Researcher: The target is a PadR family transcriptional regulator from Streptosporangium sp. 'caverna', and the binder is a 93-residue minibinder.
Target sequence: MVKMTEATYFILVALLQEPLHGYGIIKRAHEQSSGEVRLPVGTLYSALDRLSETGWVKVEREEIVNGRPRRYYRITDEGVTAVRAEAVRLQRAAFLVIRQIAVMGA
Starting binder: SKKKEKKVKKLIDKIFDKAEKKLFKIADKALKKNKKNKKYLKKNVEQILGNAKDDAKESVAKNPEEALKEAKKMAKMFFAQFLEFILELKNNQ

This is the structural model for those sequences.
């Protein structure tokens, strides 16, 4: 079983709609969580390299913007499968609490 | 107006460039003994703040006030996060 960190989860979620560069991933994760998720900006590119090695992400394209390389990443089919499995795990965990609370209020 | 757009873009440049310069100075001092970590940190700062600056400037035409507000918010957030990262790298030297 591959352990998925919160950062990995939200990186993959951010990439579900379209390829993004590193800033785009951070911005999307921030927006999708209403500011509650803070991706580790200092280690983001190391995380993306590791996700590429696991086959969950790949480099989509590279371009030069204002003299800076800008690398776009996309989620792979394997990455989609991984994040879907984690979402199901999280949903099951949440239902344990939700069911207990509902029984307490009945 | 085009005059307002140019003024806001210059403000956005200053916001991000100032944050980057401050982070580089802090990293130079805090990570003096680890050139690899310092270089890695500076590369990440340049990539993240540079792209955030460019994105904010591209949005000025739509709404200059919101672009500036967002630029200030993002610069503050990234500055804080990079400070934490510098401290983590220093403590692991």
């Amino acid at each position: 079983m591959v352990k998925m960190t919160e950062a990995t989860y939200f990186i993959l979620v951010a990439l579900l709609q379209e390829p993004l560069h590193g800033y785009g991933i951070i911005k999307r994760a921030h927006e999708q969580s209403s500011g509650e998720v803070r991706l580790p900006v200092g280690t983001l590119y190391s995380a993306l390299d590791r996700l590429s090695e696991t086959g969950w992400v790949k480099v989509e394209r590279e371009e030069i913007v204002n003299g800076r390389p800008r690398r776009y990443y996309r989620i792979t089919d394997e990455g989609v499968t991984a994040v879907r499995a984690e979402a199901v795990r999280l949903q099951r965990a949440a239902f344990l609490v939700i069911r207990q609370i509902a029984v307490m209020g009945a | 107006s085009k005059k307002k757009e140019k003024k806001v873009k210059k403000l956005i440049d200053k916001i991000f460039d100032k944050a980057e310069k401050k982070l580089f100075k802090i990293a130079d001092k805090a990570l003096k003994k680890n050139k690899k970590n310092k270089k890695y940190l500076k590369k990440n700062v340049e990539q993240i703040l540079g792209n955030a600056k460019d994105d904010a400037k591209e949005s000025v035409a739509k709404n200059p006030e919101e672009a500036l507000k967002e630029a200030k918010k993002m610069a503050k957030m990234f500055f804080a996060q990079f400070l934490e990262f510098i401290l983590e790298l220093k403590n692991n030297q």
Every structure and every outcome discussed here is computed by a structure prediction model; no assay has measured any of it. The first variant is M74L, on the binder's helix 3. How does it compare with the starting design?

Modeller: The modelled interface holds level, so the starting design remains the running best. Met74 of the binder makes only slight contact with the target's Tyr23, and Leu74 rests against that ring more firmly. Elsewhere, the binder's Ile48 loses its contact with the target's Tyr45. Methionine and leucine are both greasy and similar in size, which probably explains why so little changes.

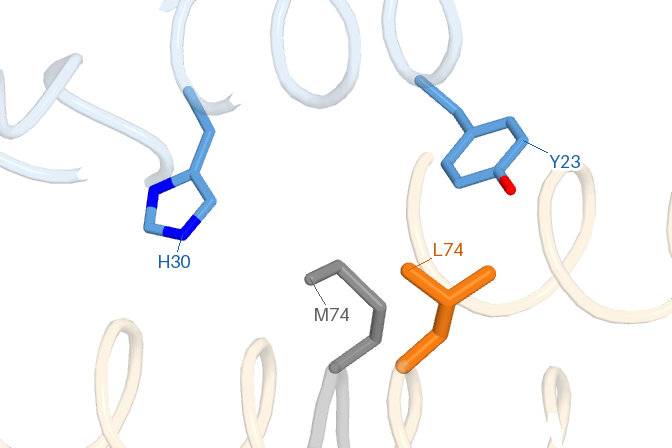
M74L on the binder, with target residues Tyr23 and His30; the old side chain is gray, the new one orange and the target's residues blue. The close-ups each come from a single predicted structure, whose polar contacts are dashed; only those that persist from model to model count as bonds in the text.

Researcher: Next is a triple variant, E46W + A52L + F82Y. The first two mutations are on helix 2 and the third is on helix 3. What happens?

Modeller: No real change: the modelled interface neither improves nor deteriorates, and none of the three is carried forward. Glu46 only grazes the target's Arg68, whereas Trp46 lies against Gly67, Arg68 and Pro69. Leu52 keeps Ala52's contact with Tyr23, and Tyr82 keeps Phe82's contact with Val41. Against that, the binder loses a hydrogen bond from Tyr40 to the target's Ser46, another from Asn44 to the backbone of Gly42, and Gln47's contact with Tyr45. The tryptophan's new contacts may be offset by these losses, but the three mutations can't be judged separately.

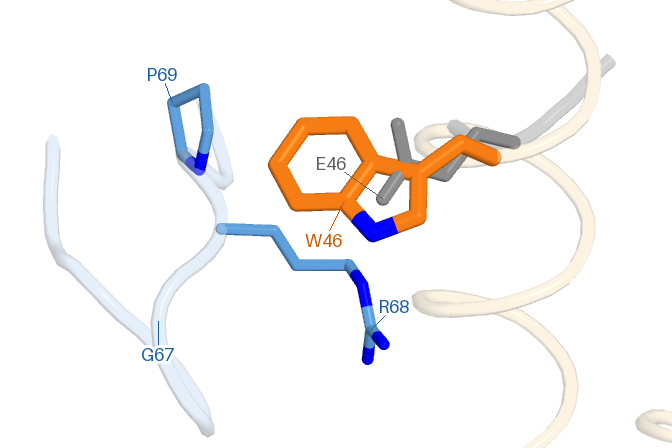
E46W on the binder, with target residues Gly67, Arg68 and Pro69.

Researcher: Another triple on helix 2: Q47W + A52R + D55E. Where does that leave the interface?

Modeller: It deteriorates, and the starting design stays the running best. Before the change, Gln47 lies against the target's Tyr45, Ala52 sits on Tyr23, and Asp55 touches Tyr23 while forming a salt bridge with Lys27. Afterwards the model no longer places the binder with confidence, so the new side chains have no contacts worth reading. One plausible reason is bulk, since tryptophan and arginine are both much larger than the residues they replace. Which of the three mutations does the damage remains unknown.

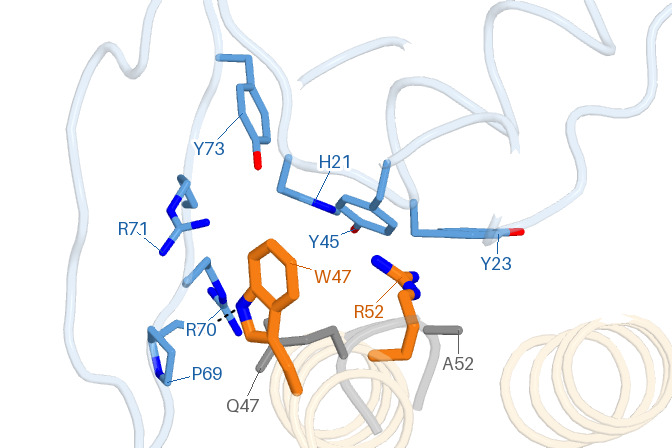
Q47W and A52R on the binder, with target residues including Tyr23, Tyr45, Pro69, Arg70 and Arg71.

Researcher: F85I is a single mutation on helix 3, trading an aromatic residue for a branched aliphatic one. Does the interface tolerate it?

Modeller: It doesn't; the modelled interface deteriorates and Phe85 stays. In the running best, Phe85 rests against Gly42 and Thr43 of the target. With Ile85 the model again fails to settle on a reliable placement, so there is no new set of contacts to compare. Isoleucine is still hydrophobic, so the likelier loss is the breadth of the aromatic ring.

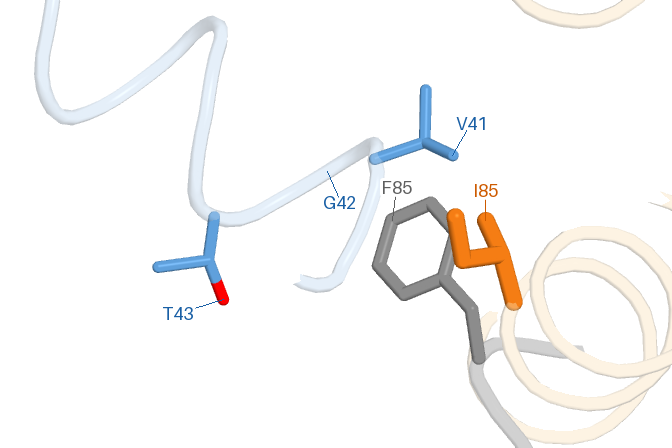
F85I on the binder, with target residues Val41, Gly42 and Thr43.

Researcher: Back to position 46 on helix 2, this time with E46Q alone. The shape is almost the same, but the negative charge is gone. Does that matter?

Modeller: Hardly at all: the variant ranks level with the running best, which is unchanged. Glu46 and Gln46 both make just a slight contact with the target's Arg68. Gln47 loses its touch on Tyr45, and Lys53 no longer sits close to Arg68, where two positive charges had faced each other. Glu46 forms no salt bridge in the starting model, which probably explains why its charge can be removed so cheaply.

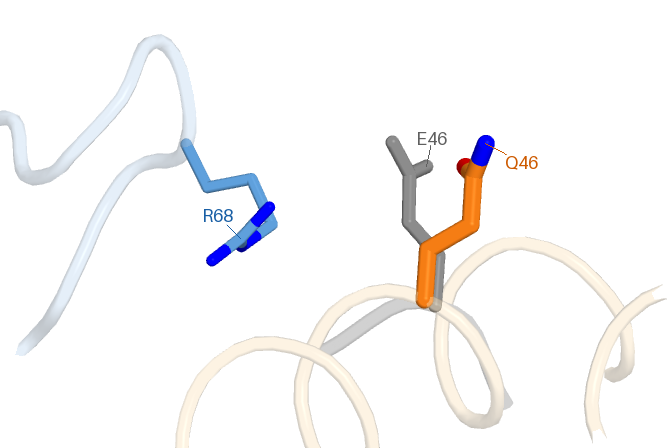
E46Q on the binder, with target residue Arg68.

Researcher: What about N44Y + E46F + M74L, which puts two aromatic residues on helix 2 and brings back the leucine on helix 3?

Modeller: The modelled interface stays about where it was, and the combination is not kept. Asn44's hydrogen bond to the backbone of the target's Gly42 gives way to Tyr44 lying against Tyr45. Phe46 rests on Arg68 and Pro69, and its own backbone hydrogen-bonds to Arg68. Leu74 still makes only slight contact with Tyr23. Further away, the binder's Glu20 gains a salt bridge with Arg68 and Gln81 gains a hydrogen bond to the backbone of Val41, but Lys43 now sits near the like-charged Arg71. Tyr40 loses its hydrogen bonds to Ser46 and to the backbone of Gly42, and Gln47 loses Tyr45. Gains and losses seem to balance, though the contacts can't prove it.

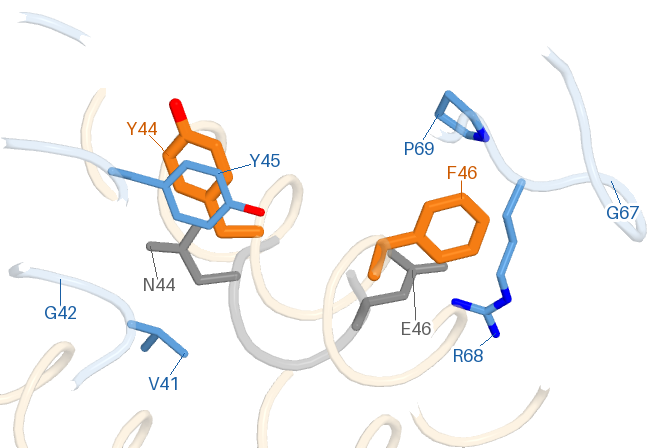
N44Y and E46F on the binder, with target residues including Gly42, Tyr45, Arg68 and Pro69.

Researcher: N51E swaps a neutral polar residue for an acidic one in the middle of helix 2. What does the model say?

Modeller: The modelled interface improves, and N51E is carried forward into the new running best. Asn51 lies against the target's Tyr23 and hydrogen-bonds to Arg70. Glu51 keeps the contact with Tyr23 but gives up Arg70, and instead hydrogen-bonds to His21, to Tyr45 and to the backbone of Tyr23. Nearby, the binder's Asp54 now also touches Asn66. The likely benefit is that the longer acidic side chain finds more hydrogen-bonding partners here than asparagine does.

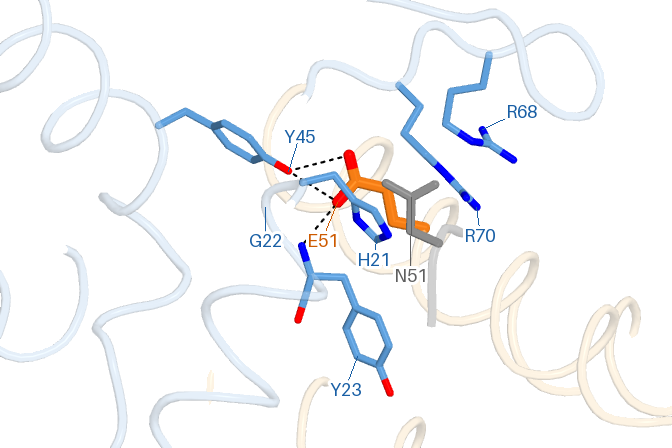
N51E on the binder, with target residues including His21, Tyr23, Tyr45 and Arg70.

Researcher: With N51E in place, the next variant is I48G, which removes a whole side chain from helix 2. How does it fare?

Modeller: The modelled interface deteriorates, so Ile48 stays. Ile48 rests against the target's Ile26, Val41 and Tyr45, and Gly48 keeps no more than a faint contact with Tyr45. Glu51 picks up a contact with Tyr45 and Phe82 one with Gly42, while Tyr40 loses its hydrogen bond to the backbone of Gly42. Glycine has no side chain to offer those hydrophobic neighbors, which is the probable cause.

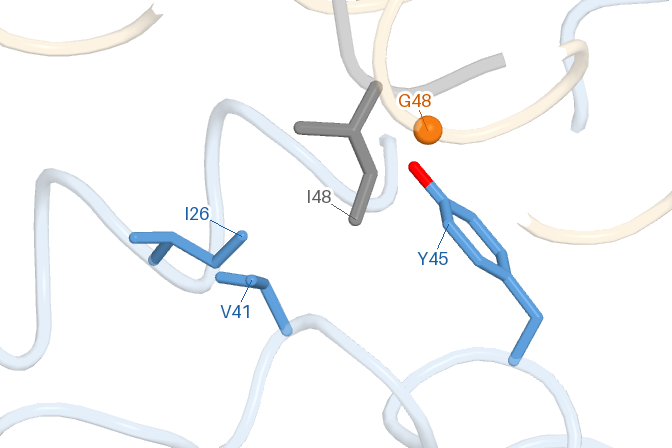
I48G on the binder, with target residues Ile26, Val41 and Tyr45.

Researcher: Now a triple on helix 2: Q47L + K53A + D54E. It removes a polar group, removes a positive charge and lengthens an acid. What is the result?

Modeller: A large improvement in the modelled interface, and all three mutations join N51E in the new running best. Gln47 had touched the target's Tyr45 and hydrogen-bonded to the backbone of Pro69; Leu47 lies against Pro69, Arg70 and Arg71. Lys53 had sat near the like-charged Arg68, which Ala53 only grazes. Glu54 keeps Asp54's contacts with Val65 and Asn66 and its hydrogen bond to Asn66, but not its salt bridge with Arg68.

The binder also shifts on the target. Its Asp17 now forms a salt bridge with Arg68, and Tyr40 touches Asp49 and hydrogen-bonds to the backbone of Tyr45. In exchange, Tyr40 and Asn44 lose their hydrogen bonds to the backbone of Gly42, and Ile48 loses Ile26. Less repulsion around Arg68 may contribute, but the three mutations come together and none can be credited alone.

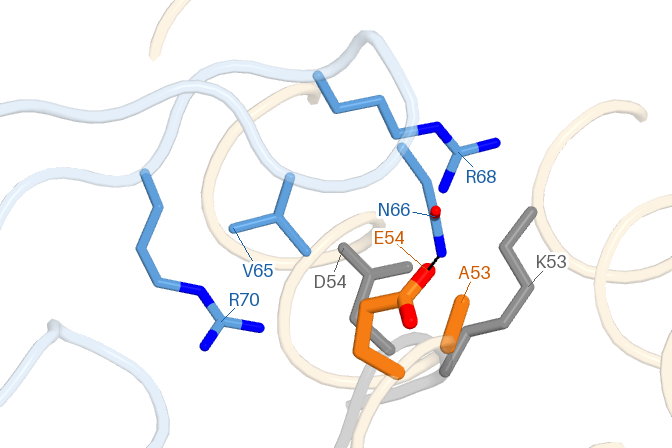
K53A and D54E on the binder, with target residues Val65, Asn66, Arg68 and Arg70.

Researcher: N44Y appeared earlier in a combination. What does it do by itself in this new running best?

Modeller: Very little; the modelled interface is level and Asn44 is retained. Asn44 already lies against the target's Tyr45 in the shifted placement. Tyr44 does the same and adds a hydrogen bond to Asp49. That extra bond brings no visible gain, and the contacts don't say why.

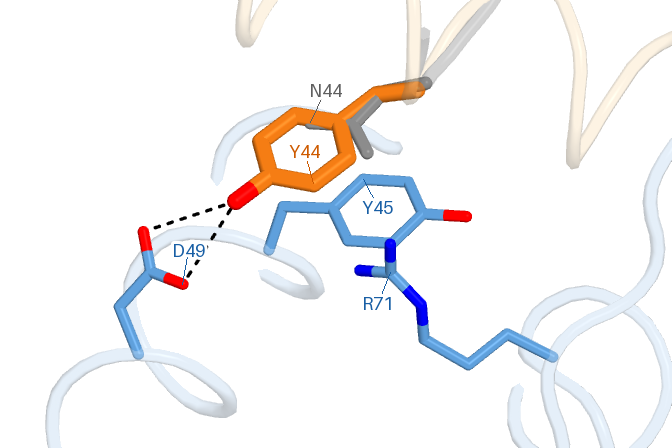
N44Y on the binder, with target residues Tyr45, Asp49 and Arg71.

Researcher: The binder has moved since I48G was tried. Does the same mutation behave differently now?

Modeller: No, the modelled interface deteriorates again, and Ile48 remains. In this placement Ile48 rests against Gly22, Tyr23, Val41 and Tyr45 of the target. Gly48 contributes only a hydrogen bond from its backbone to Tyr45, and Glu51 loses its contact with Tyr23. As before, the missing hydrophobic side chain is the likely reason.

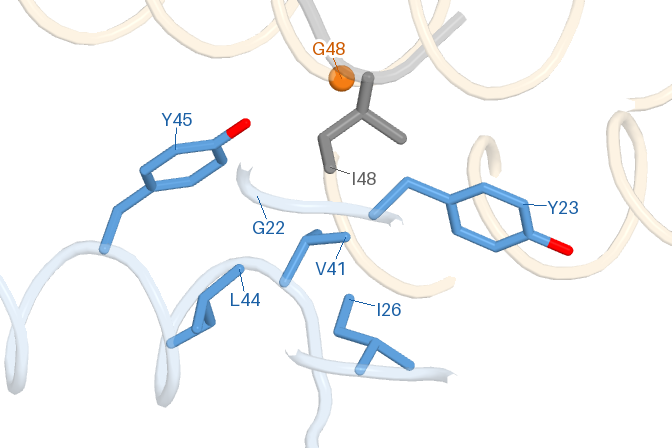
I48G on the binder, with target residues including Gly22, Tyr23, Val41 and Tyr45.

Researcher: G50E places an acid on helix 2, close to the target's arginines. Does the added negative charge pay off?

Modeller: Far from it: the modelled interface deteriorates sharply, and Gly50 is kept. Gly50 makes a slight contact with the target's Arg68. Glu50 reaches Val65, Asn66, Arg68 and Arg70, but each contact is weak and no salt bridge forms. The binder shifts, costing Asp17 its salt bridge with Arg68 and Tyr40 its contacts with Tyr45 and Asp49. Asn44 gains hydrogen bonds to the backbone of Gly42 and Leu44, which don't make up for it. The charge looks favorable, so the side chain's size is the likelier problem.

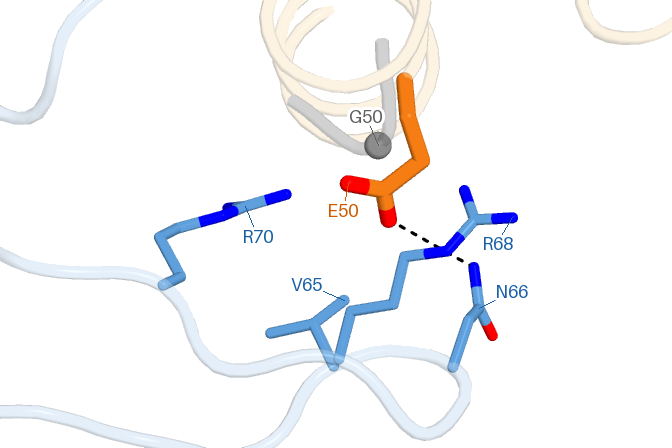
G50E on the binder, with target residues Val65, Asn66, Arg68 and Arg70.

Researcher: K43L takes a positive charge off helix 2. What changes?

Modeller: The ranking doesn't; the modelled interface is on a par with the running best, and Lys43 stays. Lys43 sits near the target's Arg71, charge facing like charge. Leu43 only brushes Pro69 and Arg71, while the binder's Glu20 gains a salt bridge with Arg68. Relieving repulsion might be expected to help, but Leu43 finds little to hold on to, and any benefit is too small to show.

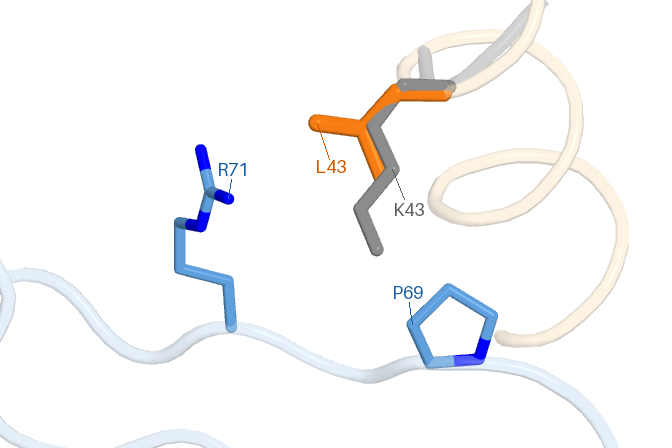
K43L on the binder, with target residues Pro69 and Arg71.

Researcher: Position 74 on helix 3 again, now as M74T, which is smaller and more polar. Better, worse or the same?

Modeller: The modelled interface improves, and M74T is carried forward with N51E, Q47L, K53A and D54E. On paper this is surprising, because Met74 rests against the target's Tyr23 and Thr74 hardly reaches it. The one recorded gain is that the binder's Phe78 now touches Ile26. A smaller neighbor may let Phe78 settle better, but the contacts alone don't fully explain the improvement.

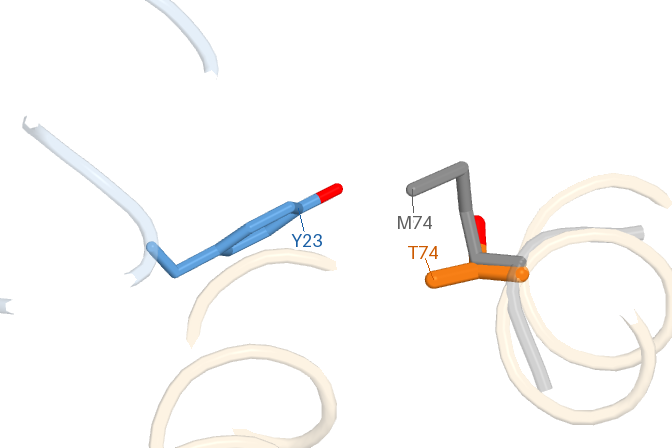
M74T on the binder, with target residue Tyr23.

Researcher: E20R reverses a charge on helix 1. Does the interface respond?

Modeller: It doesn't, and Glu20 stays in the running best. Neither Glu20 nor Arg20 holds a steady contact with the target in these models, which probably accounts for the level result.

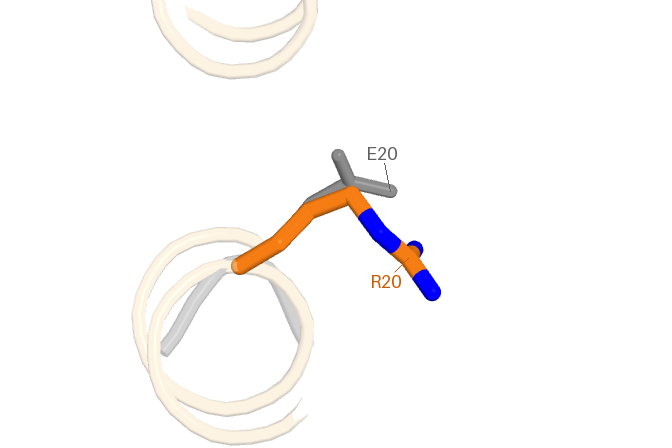
E20R on the binder, with no target residue close enough to be drawn.

Researcher: And N44Y once more, now that Thr74 is in place?

Modeller: Level again, so Asn44 is retained. Both side chains lie against the target's Tyr45, and Tyr44 again adds a hydrogen bond to Asp49. This time the binder's Phe85 loses its contact with Tyr45, which may cancel the gain.

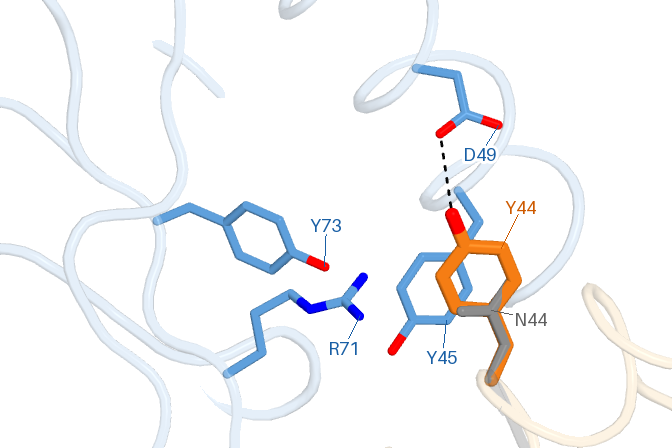
N44Y on the binder, with target residues Tyr45, Asp49, Arg71 and Tyr73.

Researcher: N63G lies in a loop of the binder. Is there any effect?

Modeller: None that the predictions can resolve, and Asn63 stays. Neither residue has a steady contact with the target, so the interface itself has little reason to change.

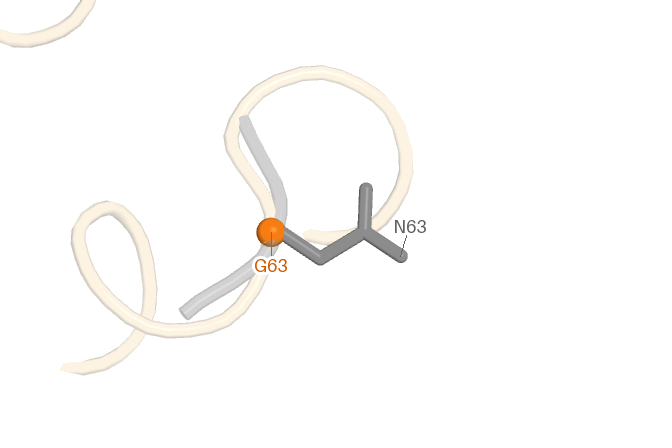
N63G on the binder, with no target residue close enough to be drawn.

Researcher: L49Y adds an aromatic ring to helix 2. What does it do?

Modeller: The modelled interface comes out even, and Leu49 stays. Leu49 has no steady contact with the target, and Tyr49 only skims Arg68. Glu51 gains a contact with Arg70, but Glu54 loses a salt bridge with Arg68 and Ile48 loses Gly22. Lys57 also moves out of Arg68's reach, removing a like-charge pairing. These small shifts appear to offset one another.

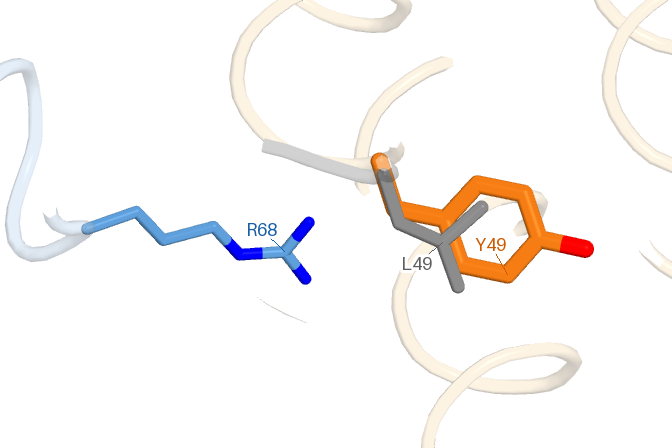
L49Y on the binder, with target residue Arg68.

Researcher: Which design stands as the overall best, then?

Modeller: The one carrying Q47L + N51E + K53A + D54E + M74T. Its modelled interface is much improved over the starting design, and its placement is predicted with confidence.
Final binder: SKKKEKKVKKLIDKIFDKAEKKLFKIADKALKKNKKNKKYLKKNVELILGEAAEDAKESVAKNPEEALKEAKKTAKMFFAQFLEFILELKNNQ

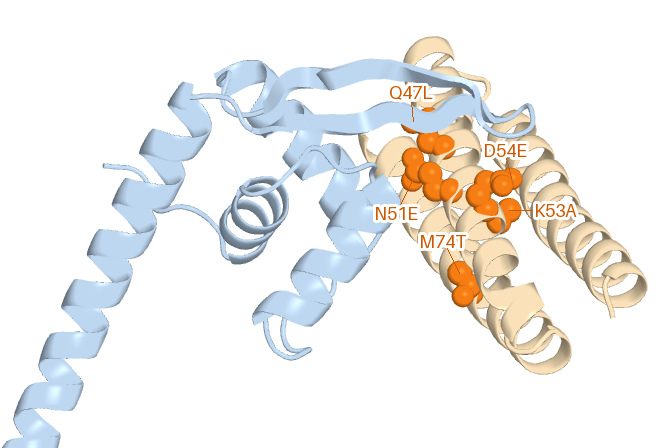
The whole final complex, with the target pale blue, the binder pale orange and the side chains that differ from the start shown as orange spheres.

Researcher: What does this target want from a binder?

Modeller: First, the predictions favor a hydrophobic face against the target's Tyr23, Ile26, Val41 and Tyr45. Binder positions 48, 78, 82 and 85 supply it. Position 48 needs a real side chain, since glycine fails there in two different backgrounds. Position 85 favors phenylalanine over isoleucine. Phe78 is never varied, and Tyr82 is seen only in a level combination.

Second, the target's Arg68, Arg70 and Arg71 form a basic patch that suits acidic partners. In the final model, Asp13, Asp17 and Glu54 all form salt bridges with Arg68. Lysines facing this patch look like a poor choice, but the evidence is mixed: K53A helps only as part of a triple, and K43L alone changes nothing. Leu47 lies along the same patch beside Pro69, and its share of that triple's gain is equally unknown.

Third, glutamate is favored at position 51, where it hydrogen-bonds around His21 and Tyr23. Asp55 pairs with the target's Lys27 and is worth keeping, though its only replacement comes in a combination that fails.

Fit matters as much as chemistry. Position 50 should stay glycine rather than take a glutamate, even next to arginines. Position 74 favors a small threonine, while leucine there is neutral. Bulk at position 52 is uncertain: leucine appears in a level combination and arginine in a poor one.

Positions 20, 43, 44, 46, 49 and 63 tolerate the changes tried, so they offer freedom but no predicted gain so far.